The target was an anti-sigma factor antagonist from a Rhodothermaceae bacterium, and the binder was a 113-residue nanobody. All structures and binding outcomes here came from computation, with no experimental measurement behind them.

Target sequence: MSLNITWEFEDGIRVALLNGRVDSRNALLFKETVVGELEGDDRALILDFVSLDYISSAGLRVVLELAKLYSAPRQFLICGLSSAVQEVFEISGFTQIIKIYKTLEQARDSL

Starting nanobody: DVQLQASGGGSVQAGGSLRLSCVASQNILLILVMGWYRQVPGSQRERVALIGKSLIKYAGSVEGRFTISRDNAKNSIYLQMNNLKPEDSAVYYCRAADDGIYWGQGTQVTVSS

Predicted complex (target, then binder):
Amino acid sequence: MSLNITWEFEDGIRVALLNGRVDSRNALLFKETVVGELEGDDRALILDFVSLDYISSAGLRVVLELAKLYSAPRQFLICGLSSAVQEVFEISGFTQIIKIYKTLEQARDSL
Amino acid sequence: DVQLQASGGGSVQAGGSLRLSCVASQNILLILVMGWYRQVPGSQRERVALIGKSLIKYAGSVEGRFTISRDNAKNSIYLQMNNLKPEDSAVYYCRAADDGIYWGQGTQVTVSS
């Protein structure tokens, strides 16, 4: 029912492993939690959606805001989207802004 | 760009209290997350507390003893530190995280047994 985020960090790459749900009630907490974890010399942030059961439109807007906040020279990547969520990202044009990979391993390899 | 100025450090006996203040150059309502970190020489800087509009988080070692708060009118955050212990001795840094990460200069806290 709630959102839990666990973290991995290696070689300047910070990974947010999203577990549970993001909805309008916790979308701001989601954003603040991710931003609060960032370090100045991180070179990339990856959001891993594999264990995220649900994300509302408010949650998707946070993802876009994070992508804008985490701009060059740092990289912002997403992985593990369900087919339905992937389609929403494509229709919304988010694929023009955000690098999206099928798996965490593929996202890491791109860096 | 955010400039941060931390103050309120000093020396205190174990069991005592101190209140740290951090003044931001920008309206703190526009800053996503602020917080306090501390560092002992030879160790990594560690997170003590974070505050946002929805977020309040503490390190386990300080929970129940420290309280982070905001005063929007004074553009400041505070760290009230109660029941201080010698292991709380460190340089304390204020941090702001938004489109970048910004650090204040440290303020020394020294807790004597």
């Amino acid at each position: 029912m709630s959102l839990n985020i666990t973290w991995e960090f290696e070689d300047g790459i910070r990974v947010a492993l999203l577990n549970g749900r993001v909805d309008s009630r916790n979308a701001l907490l989601f954003k603040e939690t991710v931003v609060g974890e960032l370090e100045g010399d991180d070179r990339a942030l990856i959001l891993d959606f594999v264990s995220l059961d649900y994300i509302s439109s408010a949650g998707l807007r946070v993802v876009l805001e994070l992508a804008k906040l985490y701009s060059a020279p740092r990289q912002f990547l997403i992985c593990g989207l369900s087919s339905a969520v992937q389609e929403v990202f494509e229709i919304s044009g988010f694929t023009q802004i955000i690098k999206i990979y099928k798996t965490l391993e593929q996202a890491r390899d791109s860096l | 760009d955010v400039q941060l100025q931390a103050s309120g450090g000093g020396s205190v006996q174990a069991g005592g209290s101190l209140r740290l203040s951090c003044v931001a150059s920008q309206n703190i309502l526009l800053i996503l997350v602020m917080g306090w970190y501390r560092q002992v020489p030879g160790s990594q800087r560690e997170r003590v507390a974070l505050i946002g509009k929805s977020l309040i988080k503490y390190a386990g070692s300080v929970e129940g003893r420290f309280t982070i708060s905001r005063d929007n009118a004074k553009n400041s955050i505070y760290l009230q530190m109660n029941n201080l212990k010698p292991e709380d001795s460190a340089v304390y840094y204020c941090r702001a995280a938004d489109d970048g990460i910004y650090w204040g200069q440290g303020t020394q806290v020294t807790v004597s047994s």

The site on the target combined helical residues (L28, L29, E32, T33, V35, G36, E37 and L69) with loop residues (L38, E39, G40 and R74), mixing nonpolar surface with charged side chains. The nanobody met it through its three variable loops, CDR1 to CDR3, and through framework residue R47, which formed a salt bridge with target E37.

Numbering runs sequentially along each chain, without an antibody scheme. Every swap was in the binder, and target residues are marked as such. Each variant was built on and compared with the reference, the best design up to that point.

## Variant 1

In G52S+K57I+D99N+I101Q, the main contact at stake was binder I101 against target L38 and E39. Binder G52, K57 and D99 only grazed target E32, E37 and L69, respectively. With these swaps included, the binder was predicted to underperform the reference by a wide margin. No reliable pose emerged. Polar glutamine may have suited target L38 poorly, but four simultaneous swaps obscured the cause.

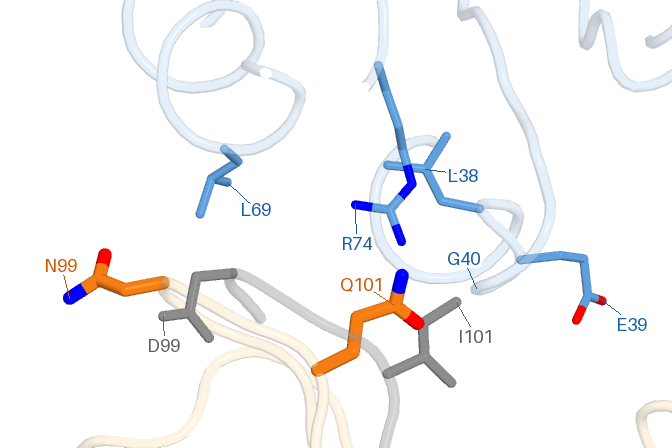
I101Q and D99N near target L38, E39 and L69, with old side chains gray, new ones orange and target residues blue. Throughout, dashed lines are the polar contacts of just the one model drawn; the text goes by what most predictions agree on, which may be fewer bonds.

## Variant 2

V33N+L55V+R95I+D99E reached all three loops. Binder V33 had rested on target E32, V35 and G36, while L55 lay against target L29 and E32. Binder R95 hydrogen-bonded to the target L38 backbone, and D99 was peripheral. The predicted interaction was greatly weakened, and the binder could not be placed with confidence. Isoleucine cannot supply arginine's side-chain hydrogen bond, one of several plausible costs.

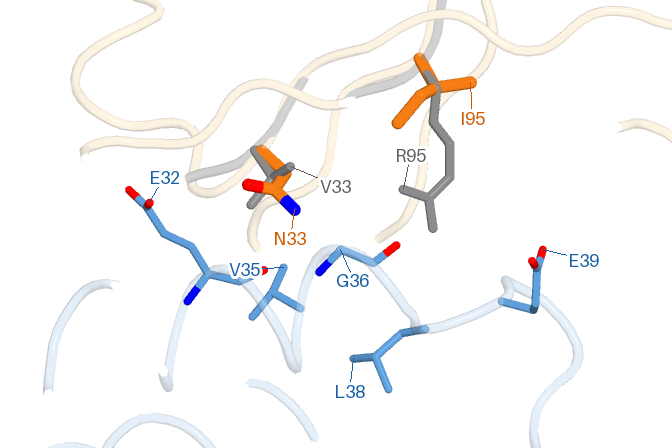
V33N and R95I laid onto the reference pose, near target E32, V35, G36 and L38.

## Variant 3

L32P+S54A+K57S+I101V altered binder L32, which touched target K31 and V35, and S54, which touched target L28, L29 and E32. It also replaced the marginal K57 and shortened I101 beside target L38 and E39. Following these swaps, computed binding was sharply reduced, with no dependable pose. Proline restricts the backbone and might have distorted CDR1.

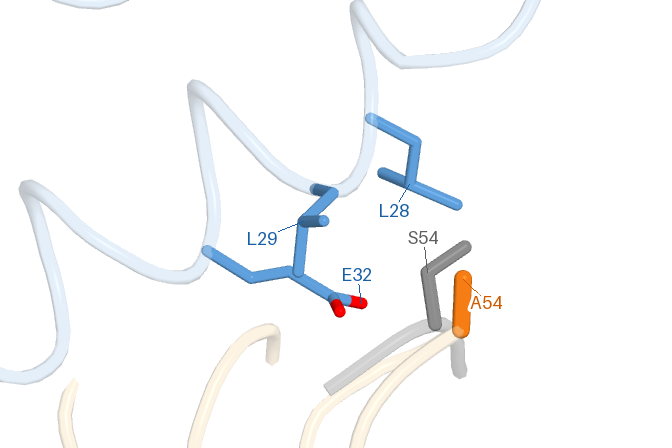
S54A laid onto the reference pose, beside target L28, L29 and E32.

## Variant 4

V33H+G52K enlarged two binder residues near target E32: V33, which also covered target V35 and G36, and the lightly touching G52. Against the reference, the computed outcome was strongly negative for binding. The complex was left unresolved. Although lysine could complement glutamate's charge, both new side chains probably needed more room than the helix face allowed.

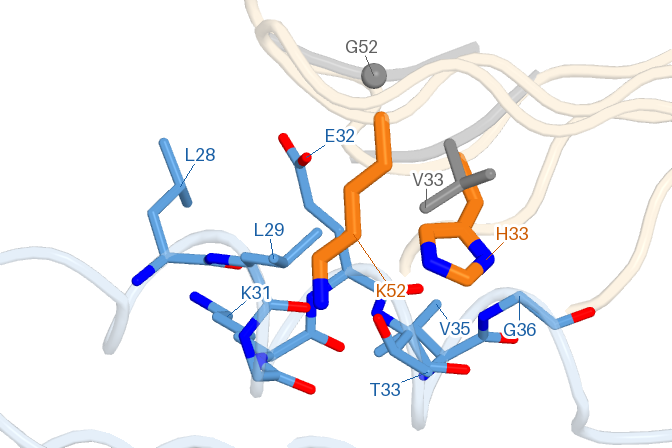
V33H and G52K laid onto the reference pose, along target E32, V35 and G36.

## Variant 5

L55D+R95P+D99Y+G100R removed binder L55 from target L29 and E32, and R95 from the target L38 backbone. Binder D99 had skimmed target L69, and G100 had no lasting contact. Carrying this set, the binder was expected to fall far behind the reference. No trustworthy pose was found. Aspartate beside target E32 could bring charge repulsion, and proline could disturb the base of CDR3.

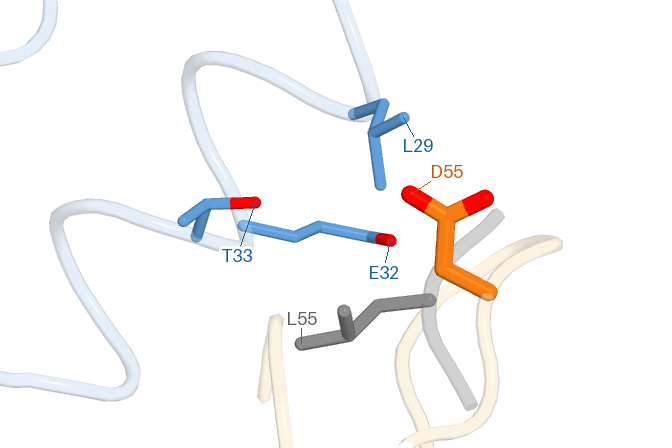
L55D laid onto the reference pose, facing target L29, E32 and T33.

## Variant 6

L55K+D99E put a positive charge where binder L55 had met target L29 and E32, and lengthened D99 at the edge of target L69. The modelled interaction was much weaker, and its geometry uncertain. Since D99E kept its charge, L55K was the likelier cause. The failure of variants with either charge at 55 suggested that leucine's nonpolar fit mattered more than pairing with glutamate.

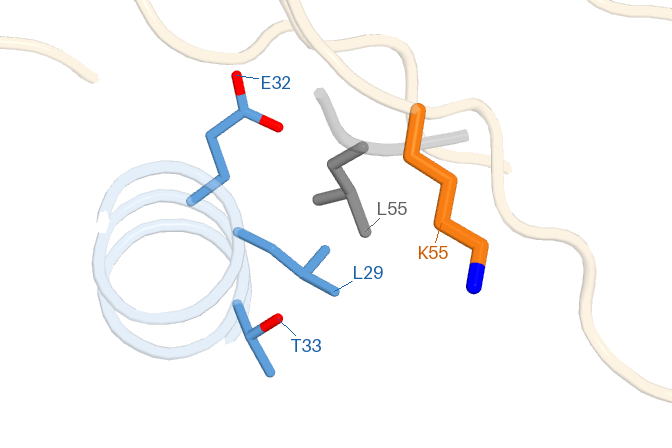
L55K beside target L29, E32 and T33.

## Variant 7

L50R+G52R+D99L+G100R introduced three arginines. Binder L50 had sat on target G36, G52 and D99 had brushed target E32 and L69, and G100 had no steady partner. Predicted binding then dropped steeply, leaving no credible pose. An acidic site evidently did not guarantee a welcome for positive charge, perhaps because arginine's bulk prevented a close approach.

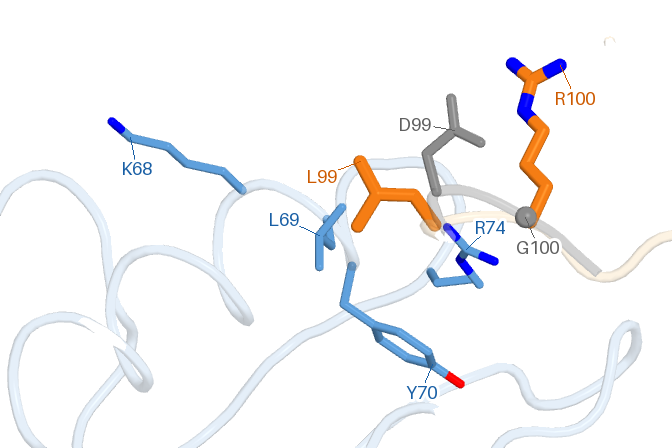
D99L and G100R laid onto the reference pose, near target K68, L69, Y70 and R74.

## Variant 8

L32F+V33I+L55G+G100T enlarged binder L32 and V33, both on target V35, and removed the L55 side chain from target L29 and E32. Binder G100 had made no stable contact. The computed comparison went heavily against the variant, which had no settled pose. Crowding in CDR1 and a gap at 55 were both possible explanations.

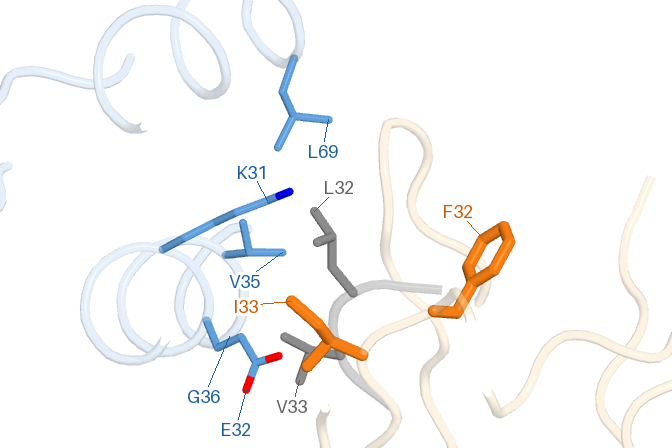
V33I and L32F around target K31, E32, V35 and G36.

## Variant 9

L50G+D98E+D99H+I101V trimmed binder L50 over target G36 and I101 over target L38 and E39. Binder D98 and D99 had both grazed target L69, with D98 also near target V35. With these included, the binder was predicted to trail the reference plainly.

Binder H99 now packed against target L69 and E98 stayed marginal, but V101 retained only target L38 and G50 lost steady contact. Target G36 has no side chain, so a binder must reach in to cover it, and losing that cover may have outweighed the histidine's gain.

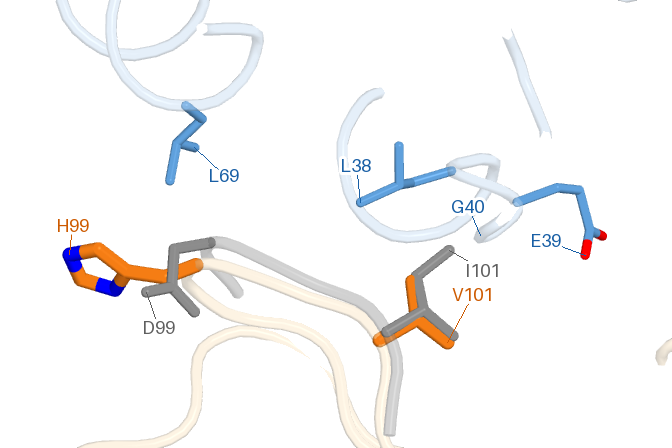
I101V and D99H near target L38, E39 and L69.

## Variant 10

G52S+Y58I changed binder G52, just within reach of target E32, and Y58, which had no persistent contact. The predicted interaction was clearly weakened.

Binder S52 pressed against target E32 and hydrogen-bonded to it, and S54 gained a hydrogen bond there too. However, binder S54 left target L28, and L55 lost its backbone hydrogen bond to target E32. Even a small side chain at 52 seemed to shift CDR2 unfavorably, although the still noncontacting I58 could have contributed.

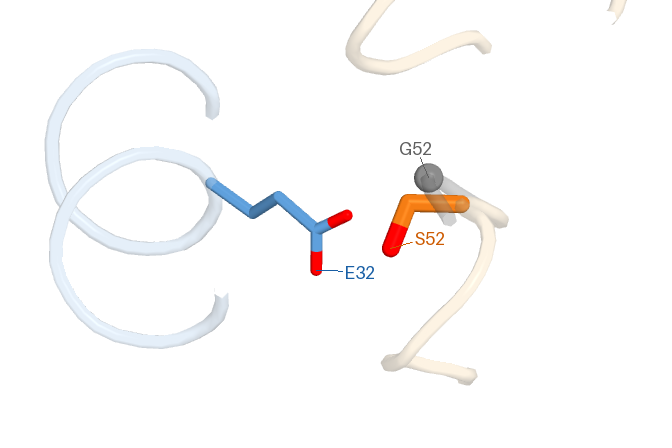
G52S beside target E32.

## Variant 11

L55A+R95F+D98E+I101Q replaced binder L55, on target L29 and E32, along with R95 and I101, which both engaged target L38. Binder D98 had been a fringe contact. Following these swaps, modelled binding was greatly reduced and no pose was convincing. Alanine offers less nonpolar surface and phenylalanine cannot replace arginine's hydrogen bond, so both ends of the interface may have suffered.

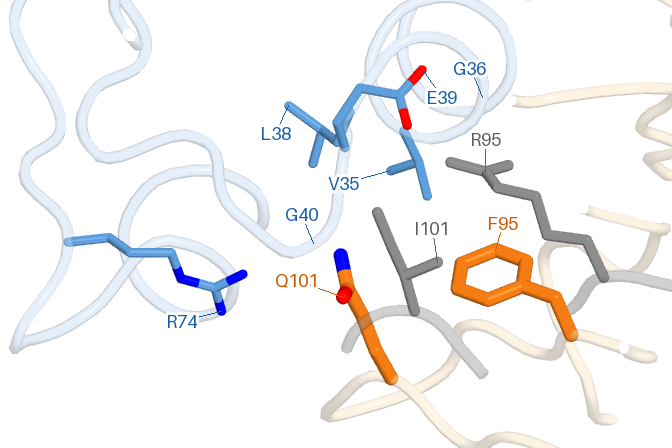
I101Q and R95F near target G36, L38, E39 and G40.

## Variant 12

L55T+I101T put threonine in place of binder L55, against target L29 and E32, and I101, against target L38 and E39. The computed result was decidedly negative for binding, without a reliable placement. Each swap left a smaller, more polar side chain beside a target leucine, which probably loosened the packing.

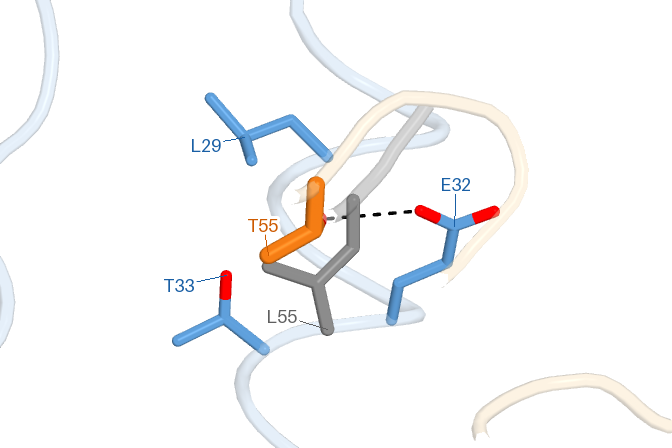
L55T next to target L29, E32 and T33.

## Variant 13

L29E+S54A changed binder L29, which had no steady contact, and S54, which lay on target L28 and L29 and made a backbone hydrogen bond to target E32. With this pair included, the binder was predicted to outbind the reference plainly, and it became the new reference.

Binder A54 kept the serine's contacts, E29 stayed clear of the target, and K53 stopped packing on target L28. Alanine may suit two neighboring leucines better than a hydroxyl does, but the contacts did not explain the gain and neither swap was isolated. S54A had also appeared in variant 3, whose other swaps presumably caused that loss.

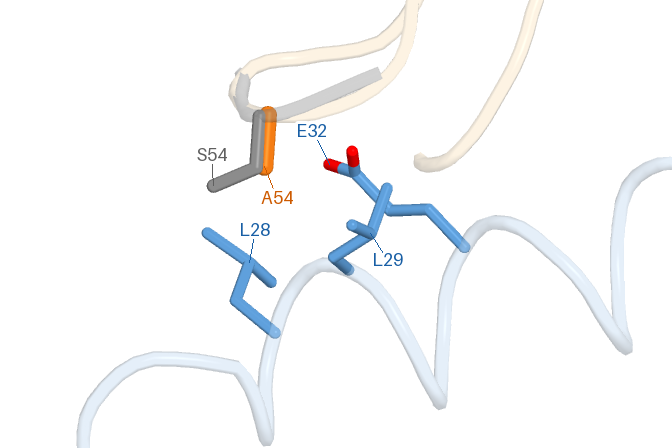
S54A against target L28, L29 and E32.

## Variant 14

K53L+L55M altered two binder residues with backbone hydrogen bonds to target E32, of which L55 also packed on target L29 and E32. The predicted interaction was greatly weakened.

Both hydrogen bonds survived. Binder L53 reached target L28, M55 added target T33, and L32 met target E32, while V33 lost target G36. These contacts hardly explained so large a drop, though losing lysine's charge near an acidic surface might have contributed. More contacts did not mean a better design.

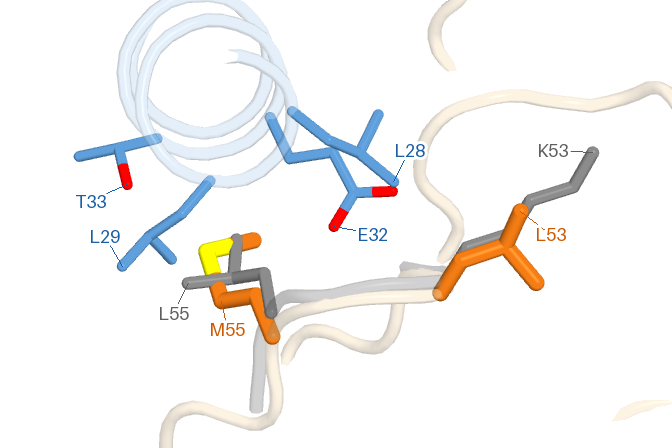
L55M and K53L along target L28, L29, E32 and T33.

## Variant 15

G52D+L55T+A97P+I101L changed binder G52 and A97, lightly touching target E32 and V35, respectively. It also replaced L55 on target L29 and E32, and I101 on target L38 and E39. Expected binding fell drastically, and the pose was uncertain. Aspartate added bulk and like charge near target E32, while proline may have strained CDR3.

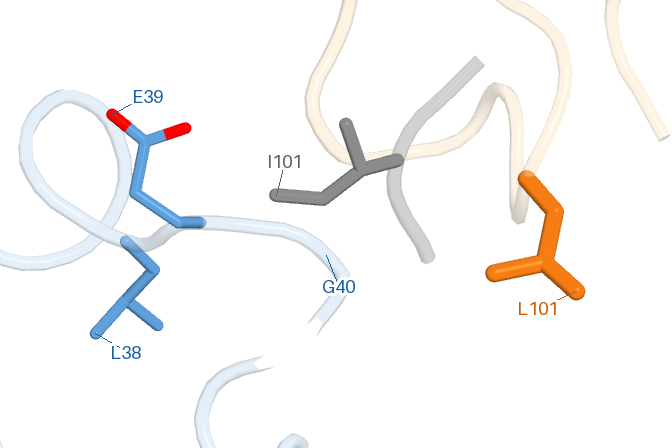
I101L laid onto the reference pose, near target L38, E39 and G40.

## Variant 16

G52Y+K53N changed neighbors at target E32, which binder G52 had brushed and K53 had held through a backbone hydrogen bond. Computed against the reference, the outcome was strongly unfavorable, with no clear binding geometry. Tyrosine was probably too large, consistent with the losses in every variant that gave position 52 a side chain.

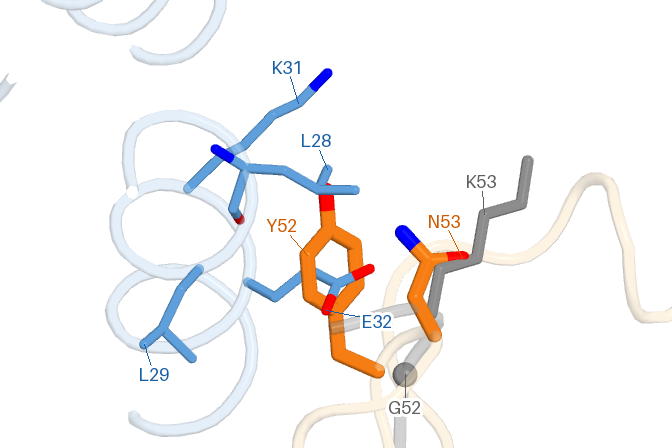
G52Y and K53N laid onto the reference pose, near target L28, K31 and E32.

## Variant 17

L32I+I56L+D98S+I101V reshaped binder L32, on target K31 and V35, and I101, on target L38 and E39. Binder D98 had grazed target V35 and L69, and I56 had no regular contact. With these swaps, the binder was predicted to clearly outperform the reference, and all four were carried forward.

Binder I32 now met target E32, V35 and L69, while V101 covered target E39 and G40. Binder S98 only skimmed target V35, L56 remained out of contact, and R95 gained a hydrogen bond to the target G36 backbone. Better nonpolar fit at 32 and one less negative charge may have helped. I101V had also occurred in two losing variants, so it earned no separate credit.

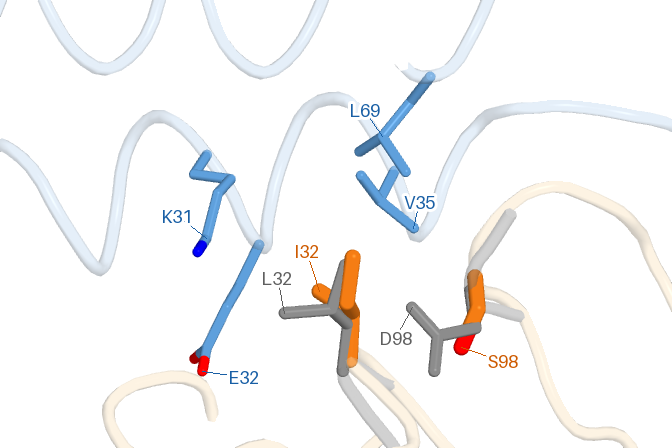
L32I and D98S near target K31, E32, V35 and L69.

## Variant 18

I32M+L50F+A97G+D99T changed binder I32, on target E32, V35 and L69, and L50, on target G36. Binder A97 had grazed target V35, and D99 by now made a backbone hydrogen bond to target R74. The modelled interaction was severely weakened.

Binder T99 lost that bond, M32 traded target E32 for K31, and F50 and G97 kept their partners. Binder R47 gained packing on target E37, and R47 and R95 added hydrogen bonds to the target backbone. The lost bond and a more flexible residue at 32 may have outweighed these gains, but the contacts left the size of the drop unexplained.

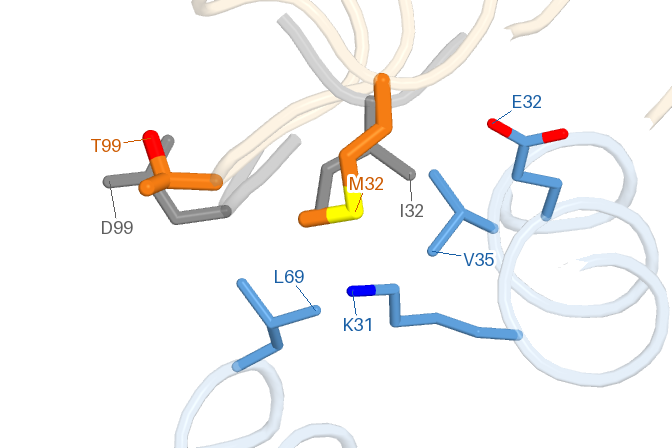
I32M and D99T near target K31, E32, V35 and L69.

## The resulting design

The best design was variant 17, carrying L29E+L32I+S54A+I56L+D98S+I101V relative to the start. It was predicted to bind far better than the starting nanobody, with a confidently modelled interface.

Final sequence: DVQLQASGGGSVQAGGSLRLSCVASQNIELIIVMGWYRQVPGSQRERVALIGKALLKYAGSVEGRFTISRDNAKNSIYLQMNNLKPEDSAVYYCRAASDGVYWGQGTQVTVSS

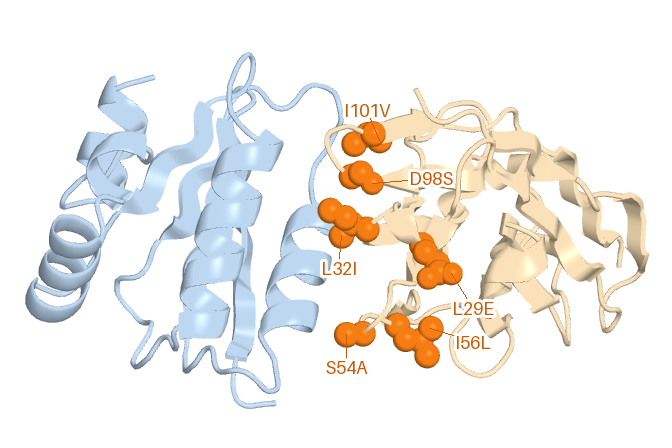
The whole final complex, with the target pale blue, the binder pale orange and side chains that differ from the start as orange spheres.

## What this target wants from a binder

The predictions favored aliphatic side chains against the target's helical surface: binder I32 at target V35 and L69, V33 and L50 over target G36, and A54 and L55 at target L29. Binder V101 extended the packing to target E39 and G40.

They also favored keeping the polar anchors. Binder residues 53 to 55 made backbone hydrogen bonds to target E32, as D99 did to target R74. Arginine suited binder position 47, pairing with target E37, and position 95, bonding to the backbone of target G36 and L38.

The changes to avoid were those seen only in variants with weaker predicted binding: any side chain at binder 52, any replacement tried for V33, L50, K53, L55, R95 or D99, threonine or glutamine at 101, and prolines in CDR1 or CDR3. Because swaps always came in groups, these position-level preferences remain inferences. Overall, the predictions favored modest reshaping around a preserved core over added bulk or positive charge.